A nanobody against a Fibrobacter pyrophosphokinase

The target, 2-amino-4-hydroxy-6-hydroxymethyldihydropteridine pyrophosphokinase: MDSLNRVYIALGSNLPDRSAHLKAGRDMLHRVSAGGWVESPIYETPPVGPEGQGPYFNQVVSFWYDGDPIKLLYYLKGSELILGRKDRGHWNSREVDLDLLFFGREVCEGRPTIPHSQIYNRQFVLVPLCDIAPDWVDPKTNKTVKDLLSDLLAKEEKIPFRVIEGEEP

The starting nanobody: EVQLVESGGGLVQTGGSLRLSCTASGSISIFDFMGWYRQVPGTQYELVAGIFRDGIAFYEDSVKGRFTISRDNAKNTLYLQMNSLKPEDTGMYYCAGLVEELNLNSWGQGTQVTVSS

Co-folded model of the target and the binder:
């Protein structure tokens, strides 16, 4: 297995208990991790998205993965469905988002899009990503994660993140 | 609200074939991703096959080459063609779909597939 790739995954949840939902997401990711696990702090951020949903908890993790990008994408989508399963035959809210940010040095436009297209515009991704990999070089822009965050903060106001330590408030 | 109902399960001998159907109460074109999952009681769910809106499909390694997932938007139905069935394919098969932008998903009730030796 000499084809290991360093992968970066963003986790998000806006449905209480958000810390528990992030943990469930991390547990699913641990099942496919080939080692080297690193996780950021959990940040509480203002809601971004439809319906004015409550504040998100956001986290980024990284680990070695033995597989290809499309297999990982399907695993992430499958995990979101499994973790969101409550009542058969009814709509269920997605309890945790799992987004592929980087897959080694790969650049792909399509399925999956790698690097994730929203990295460059989302402080709630770049802040926790910068905590664990400030010097990681984005293969698309050839900039470090630290530089990407710096560029974004030069054009928008800093979001007032709160670090989450323990149980959901 | 779009409900999903599976059908086509049953008892079949090793080497046999089954075609599972997942019929939606509304348009399946709303789902960004749909999949077939299976579970043997007491085990975790396993994604057997998945398909994105654009038709690109994924297969778990143990079923690749034997199973085919497809979606027919005109009939609002997702299919799983299962060929060369093995006893280890036995389980409850569920259809599920994800609407990414609304943070919503739907699961069916399941259909039993039993493959005898």
């Amino acid at each position: 297995m000499d084809s290991l790739n360093r992968v970066y995954i963003a986790l998000g949840s806006n449905l209480p208990d958000r810390s528990a939902h992030l943990k469930a997401g991390r547990d699913m990711l641990h099942r496919v991790s080939a080692g080297g696990w690193v996780e950021s702090p959990i940040y509480e951020t203002p809601p971004v998205g439809p319906e004015g949903q409550g504040p998100y908890f956001n986290q980024v993790v990284s680990f070695w993965y033995d597989g290809d990008p499309i297999k990982l994408l399907y695993y992430l989508k499958g995990s979101e469905l499994i973790l969101g399963r409550k009542d058969r035959g009814h709509w269920n809210s997605r309890e945790v988002d799992l987004d592929l940010l980087f897959f080694g040095r790969e650049v792909c436009e399509g399925r999956p899009t790698i690097p994730h297209s929203q990295i460059y515009n989302r402080q709630f991704v770049l802040v926790p990503l910068c905590d664990i990999a400030p010097d990681w070089v984005d293969p698309k822009t050839n900039k470090t994660v630290k530089d990407l965050l710096s560029d974004l903060l030069a054009k928008e106001e800093k979001i007032p993140f709160r670090v989450i330590e323990g149980e959901e408030p | 609200e779009v409900q999903l109902v599976e059908s086509g399960g049953g008892l079949v001998q090793t080497g046999g074939s089954l075609r599972l159907s997942c019929t939606a109460s509304g348009s399946i074109s709303i789902f960004d991703f749909m999949g077939w999952y299976r579970q043997v009681p007491g085990t975790q769910y396993e994604l057997v096959a998945g398909i994105f809106r654009d038709g690109i499909a994924f297969y778990e390694d143990s079923v690749k080459g034997r199973f085919t997932i497809s979606r027919d938007n005109a009939k609002n139905t997702l299919y799983l063609q299962m060929n060369s069935l093995k006893p280890e394919d036995t389980g409850m098969y569920y259809c599920a779909g994800l609407v990414e932008e609304l943070n919503l998903n739907s699961w069916g009730q399941g259909t039993q597939v039993t493959v005898s030796s």

The site had two main parts. Along a helical stretch, the target's K71, Y74, K77, L81 and I82 faced the nanobody's CDR1, CDR2 and framework. Next to it, a target loop running from R85 to R94, with W91 in the middle, met CDR3 and residues from CDR1 and the framework. The target's R111 lay beside CDR2. Residues are numbered sequentially along each chain, not by an antibody scheme.

Every structure here was computed, and every statement about binding rests on a prediction for the interface, not on a measurement. In each trial, replacements were made in the best design so far, the incumbent, and the result was compared with it.

1. We begin in CDR3 with N105→S, which left predicted binding about the same. The asparagine had touched the target's L81 and N92 and made a side-chain hydrogen bond to N92. Serine kept only the bond between the two backbones, which suggests that the main chain mattered more here than the amide. The starting design remained the incumbent.

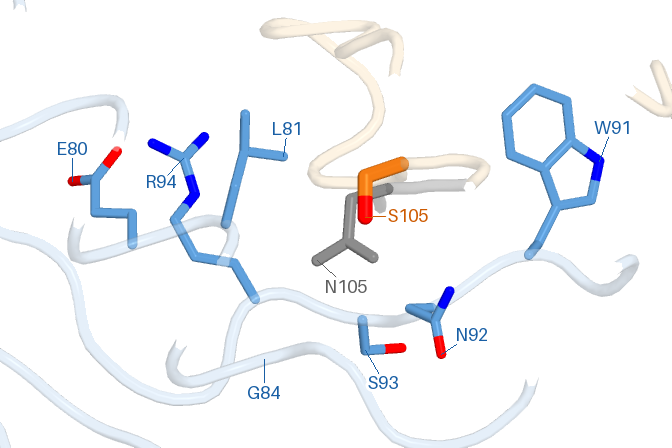
N105→S near the target's L81 and N92, with the old side chain in gray, the new one in orange and target residues in blue. These views use one predicted model apiece and draw its polar contacts as dashes; the text follows the consensus of the predictions, so the two can differ.

2. With F58→Y in CDR2, the modelled interaction was essentially unchanged. Both rings lay against the target's K71 and Y74, and the added hydroxyl found no hydrogen-bond partner on the target. Phenylalanine stayed.

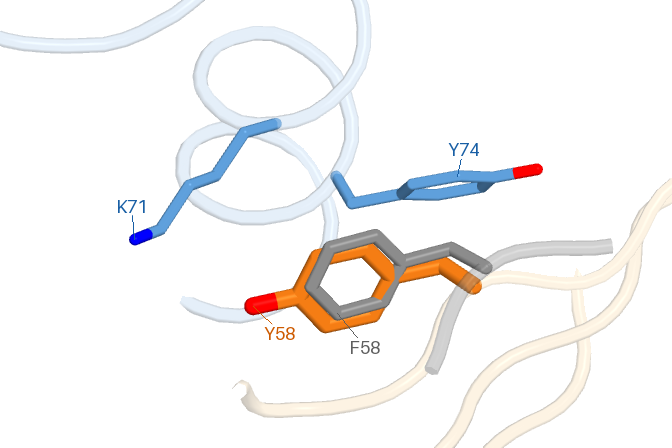
F58→Y beside the target's K71 and Y74.

3. The CDR3 replacement L104→A was predicted to bind better. Alanine still touched the target's W91, as leucine had, so the larger side chain was apparently unnecessary. Elsewhere, the binder's Y37 gained a hydrogen bond to the backbone of the target's G78, and the backbone of its A49 bonded to the target's Y74, while its E1 loosened its hold on the target loop. The smaller residue may have let the nanobody settle differently, though the local contacts do not explain the gain. This design became the incumbent.

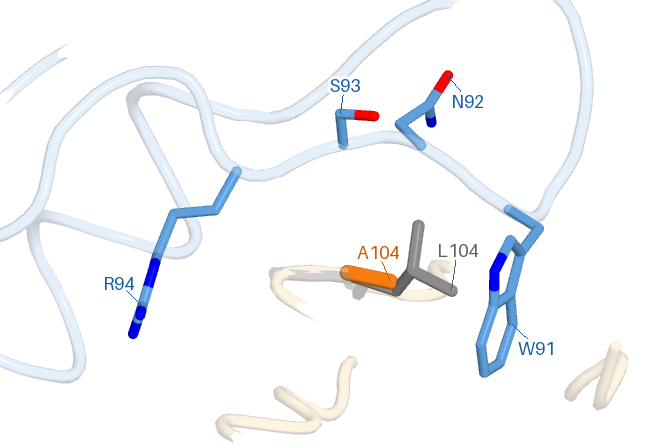
L104→A beside the target loop from W91 to R94.

4. Returning to CDR2, F58→D was strongly favored by the calculation. In the incumbent, phenylalanine had rested against the target's I70 and Y74. Aspartate kept the contact with Y74 and formed a salt bridge with the target's K71, while the binder's I56 took up contact with I70. Since tyrosine had made no difference at this position, the likely advantage was a negative charge within reach of the lysine. D58 was carried forward along with A104.

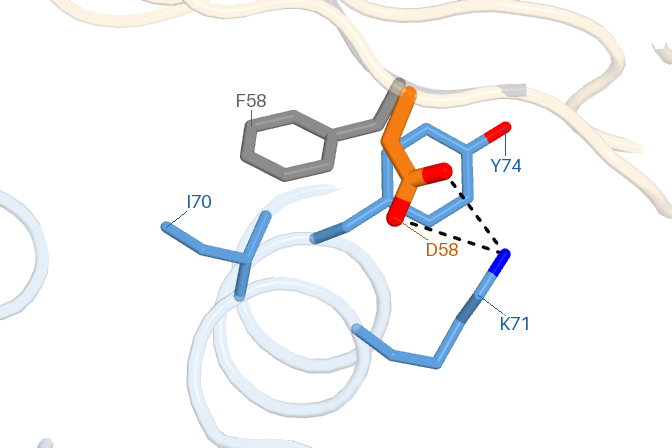
F58→D with the target's I70, K71 and Y74.

5. The pair F52→E in CDR2 and G97→I in CDR3 was predicted to bind far worse. The binder's F52 had lain against the target's L73 and R111, and its G97 had only grazed L81. The variant could not be placed reliably on the target, so there were no new contacts to interpret. A carboxylate may have been a poor substitute for a ring beside leucine, or isoleucine may have needed room that glycine did not. The two could not be separated, and neither was kept.

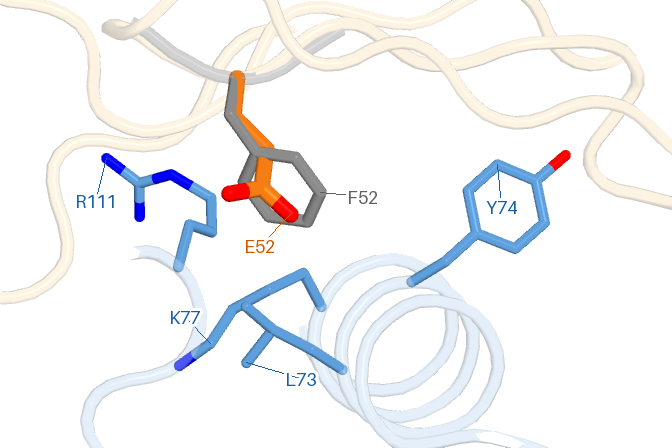
F52→E near the target's L73 and R111, with the variant laid onto the earlier design's pose.

6. N103→A in CDR3 made no appreciable difference to the predicted complex. Alanine gave up the asparagine's side-chain hydrogen bond and packing with the target's R94, but the bond between their backbones survived. As at position 105, the amide seemed to contribute little. The incumbent stood.

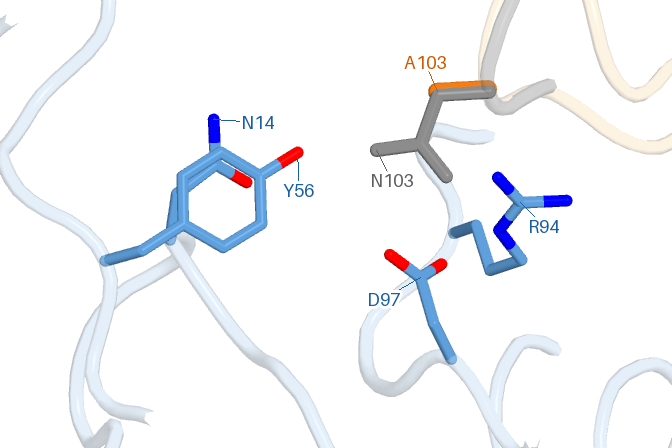
N103→A near the target's Y56, R94 and D97.

7. Two CDR3 replacements, G97→A and S106→V, were together neither favored nor disfavored by the calculation. Alanine, like glycine, hardly reached the target's L81, and valine took over serine's contact with W91. The binder's V2 and L102 also made new contacts with W91, to no evident benefit. The added bulk was tolerated but not adopted.

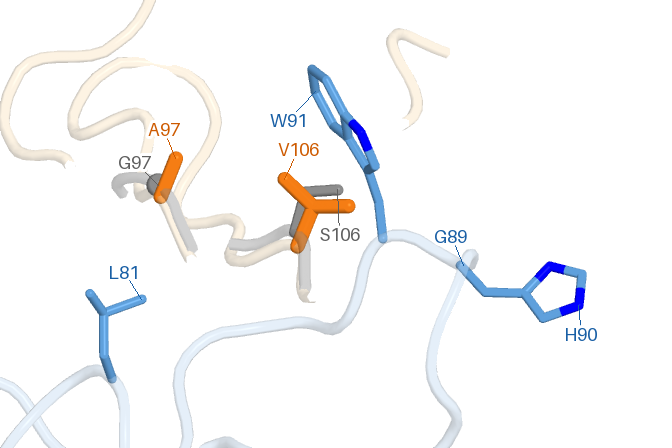
G97→A and S106→V with the target's L81, H90 and W91.

8. In CDR1, F33→Y was predicted to destabilize the complex severely. Tyrosine touched the same target residues as phenylalanine, Y74, K77 and L81, so the contacts alone do not account for the loss. One possibility is that the ring sat so snugly against the helix that a hydroxyl had neither room nor a partner. The same chemical change had been harmless at position 58. F33 was retained.

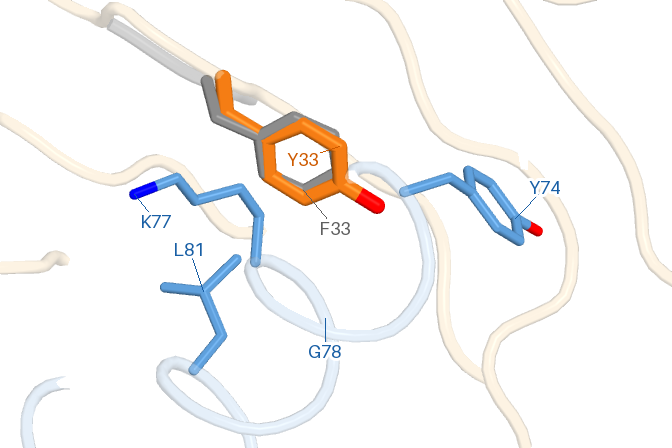
F33→Y against the target's Y74, K77, G78 and L81.

9. Y59→D in CDR2 was expected to be a weaker binder. Either residue reached the target's K71 through a backbone hydrogen bond, and this aspartate, unlike its neighbor at 58, made no salt bridge. The binder's E60 gained a hydrogen bond to the target's Y74, but its A49 lost one, and its I56 left the target's I70. Tyrosine may have been supporting the shape of this part of the nanobody. It stayed in place.

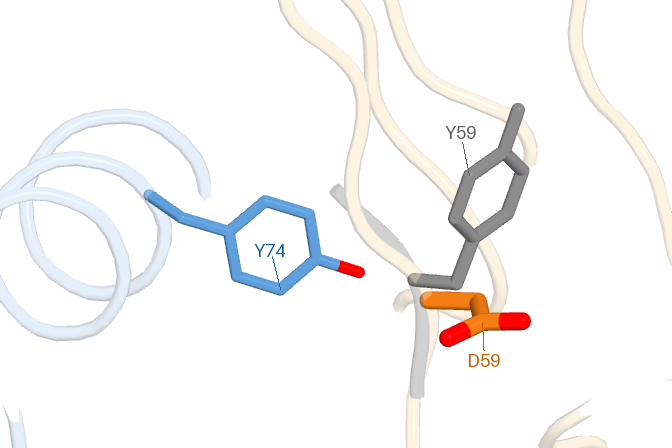
Y59→D with the target's Y74.

10. When F31→M and F33→N were combined in CDR1, the modelled interaction got much weaker. The first ring had touched the target's W91, and the second Y74, K77 and L81. Without them, no trustworthy binding arrangement emerged. A small polar asparagine would plausibly cover that helical surface poorly, but the replacement at 31 could have contributed too. Both were dropped.

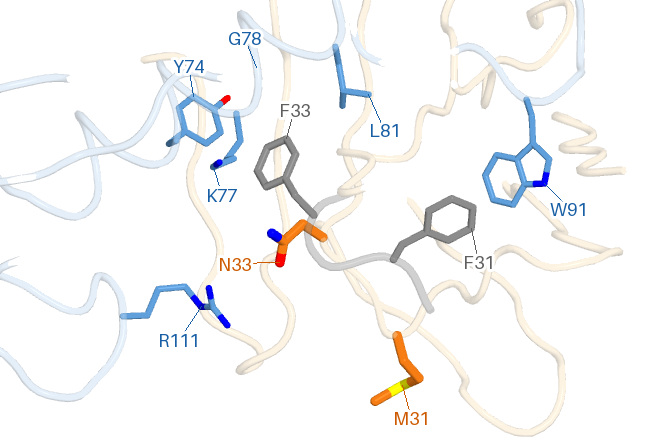
F31→M and F33→N near the target's W91, Y74, K77 and L81, with the variant laid onto the earlier design's pose.

11. V99→I in CDR3 was expected to bind about as well as the incumbent. Both side chains touched the target's W91. Around that tryptophan, the binder's V2 and L102 gained contact while its F31 and S106 lost it, which looked like an even exchange. Valine remained.

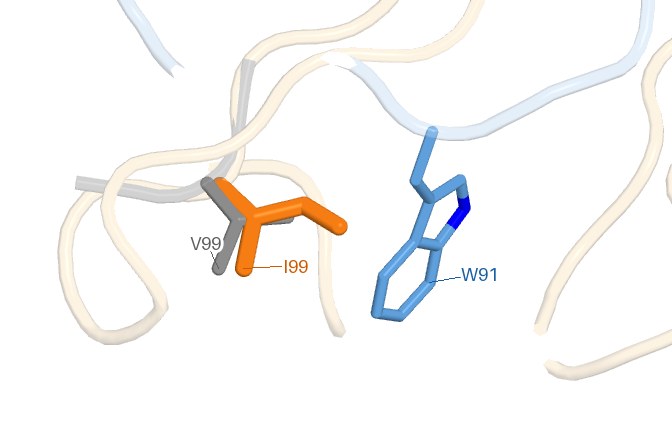
V99→I beside the target's W91.

12. Together, N103→R and S106→L in CDR3 were predicted to stabilize the complex. Asparagine had contacted only the target's R94. Arginine preserved the backbone bond there and reached farther, hydrogen-bonding to the target's N14 and Y56 and forming a salt bridge with its D97, although this put two positive charges close together at R94. Leucine added the target's H90 to serine's contact with W91. The arginine's polar network is an attractive explanation, but neither replacement was tested alone. Both entered the new incumbent.

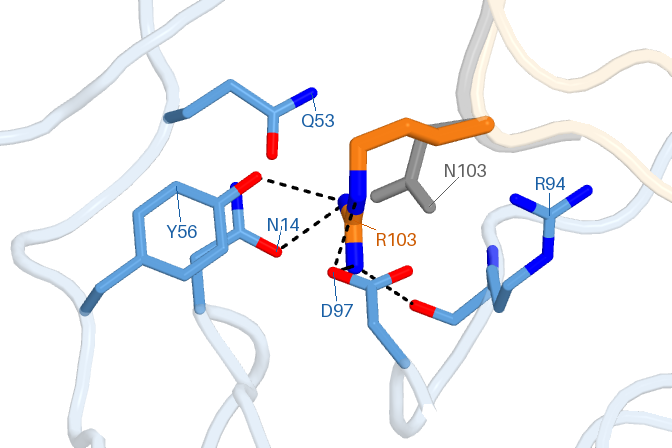
N103→R among the target's N14, Y56, R94 and D97.

13. The combination of D58→V in CDR2 and L98→F in CDR3 was heavily disfavored by the calculation. Valine still touched the target's Y74 but lost the salt bridge to K71. Phenylalanine met the same target residues as leucine, K77 and L81, and the framework's Y37 and Y45 lost their hydrogen bonds to the target. Removing the charge fits the lesson of trial 4, though crowding at 98 may also have played a part. The incumbent was unchanged.

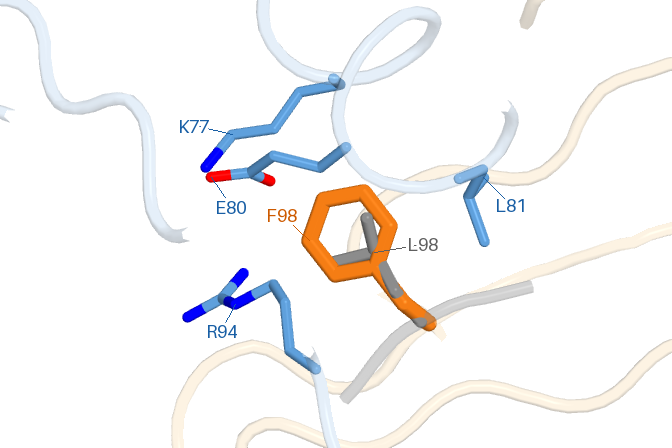
L98→F near the target's K77, E80, L81 and R94.

14. L98→W on its own was expected to be a much weaker binder. Tryptophan kept contact with the target's L81 but exchanged K77 for R94. The binder's A96 came away from L81, and its Y45 from I82. Probably the indole was too large for the space and disturbed its neighbors' fit against the helix. Leucine was kept.

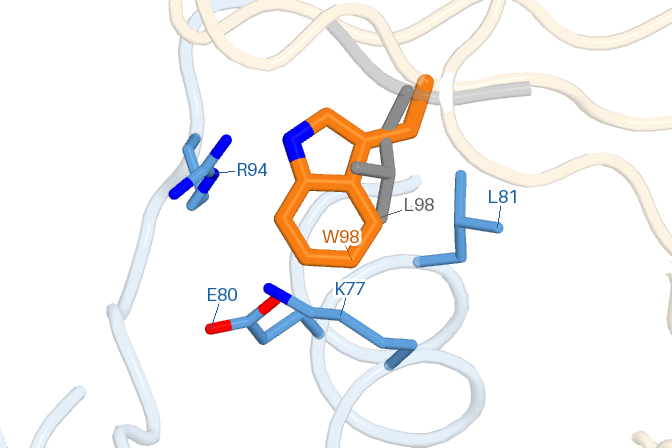
L98→W near the target's K77, E80, L81 and R94.

15. With R53→W in CDR2 and R103→Y in CDR3, the design was predicted to bind worse. Tryptophan lay against the target's R111, which arginine had scarcely reached, while the binder's I56 lost that contact. Tyrosine kept the backbone bond to the target's R94 and touched its D97, but the salt bridge and the hydrogen bonds to N14 and Y56 disappeared. Losing that network was a plausible cause, although tryptophan's share is unknown. Neither replacement went forward.

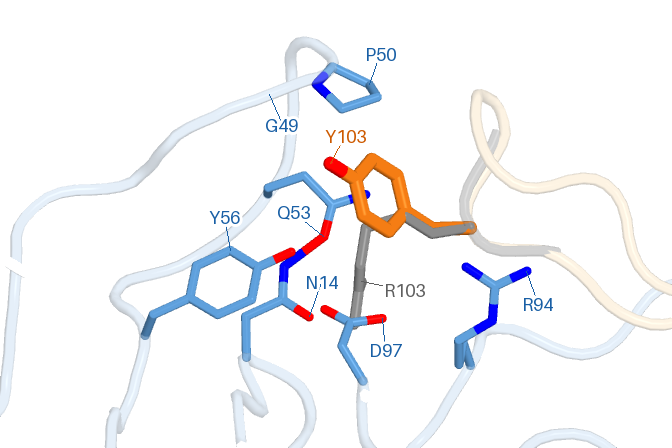
R103→Y among the target's N14, Y56, R94 and D97.

16. F31→Y and F33→M in CDR1 made the modelled interaction far weaker. Tyrosine maintained the contact with the target's W91. Methionine touched only K77, leaving Y74 and L81, and the binder's Y37 lost its hydrogen bond to the target's G78. The contacts point toward position 33, consistent with trials 8 and 10, without clearing position 31. Both phenylalanines stayed.

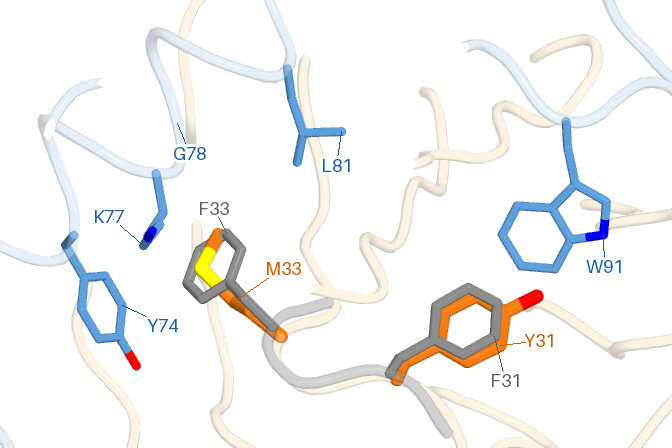
F31→Y and F33→M with the target's W91, Y74, K77 and L81.

17. L106→Q in CDR3 had little effect on predicted binding. Glutamine lay against the target's H90 and W91, as leucine had, and added a hydrogen bond to the H90 backbone. The position evidently did not require a hydrophobic side chain. The incumbent kept its leucine.

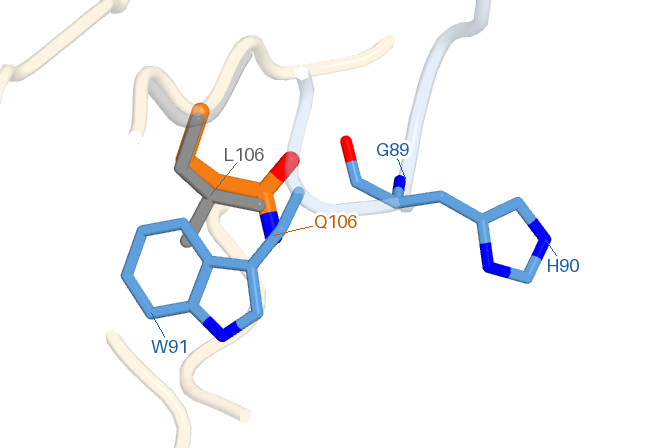
L106→Q beside the target's G89, H90 and W91.

The best design overall was that of trial 12, carrying F58→D, N103→R, L104→A and S106→L. It was predicted to bind far better than the starting nanobody, with a confidently modelled interface.

Its sequence: EVQLVESGGGLVQTGGSLRLSCTASGSISIFDFMGWYRQVPGTQYELVAGIFRDGIADYEDSVKGRFTISRDNAKNTLYLQMNSLKPEDTGMYYCAGLVEELRANLWGQGTQVTVSS

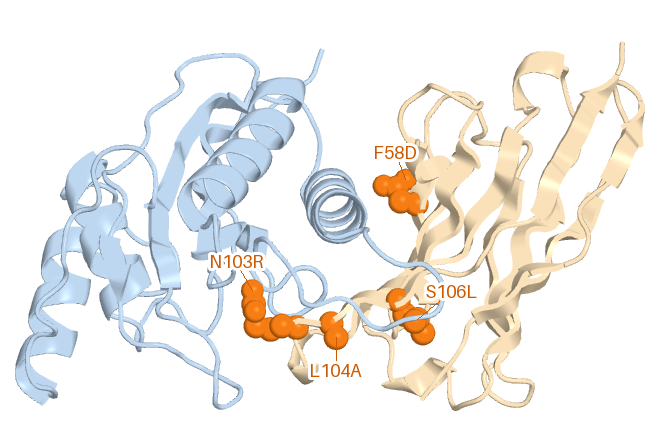
The final complex, with the target in pale blue, the nanobody in pale orange and the side chains that differ from the start as orange spheres.

So what did this target want? On the helix, the predictions favored a close, nonpolar fit: the binder's F33 against Y74, K77 and L81, and its medium-sized L98 against K77 and L81. The framework's Y37, Y45 and W107 also covered this face, though they were never varied. Around that patch, the favored designs offered complementary charges, most clearly the binder's D58 for the target's K71 and, with less certainty, its R103 for the target's D97. At the target's W91, the predictions favored a small alanine at binder position 104, while 99, 105 and 106 along the same loop tolerated the modest changes tried.

The calculation argued against tyrosine at binder position 33, tryptophan at 98 and aspartate at 59. Designs that replaced F31, F52, D58 or R103 also fared worse, always alongside a second replacement, so keeping those residues is the cautious choice. Overall, the predictions favored preserving the snug fit against the helix and placing charges where their side chains could reach a partner.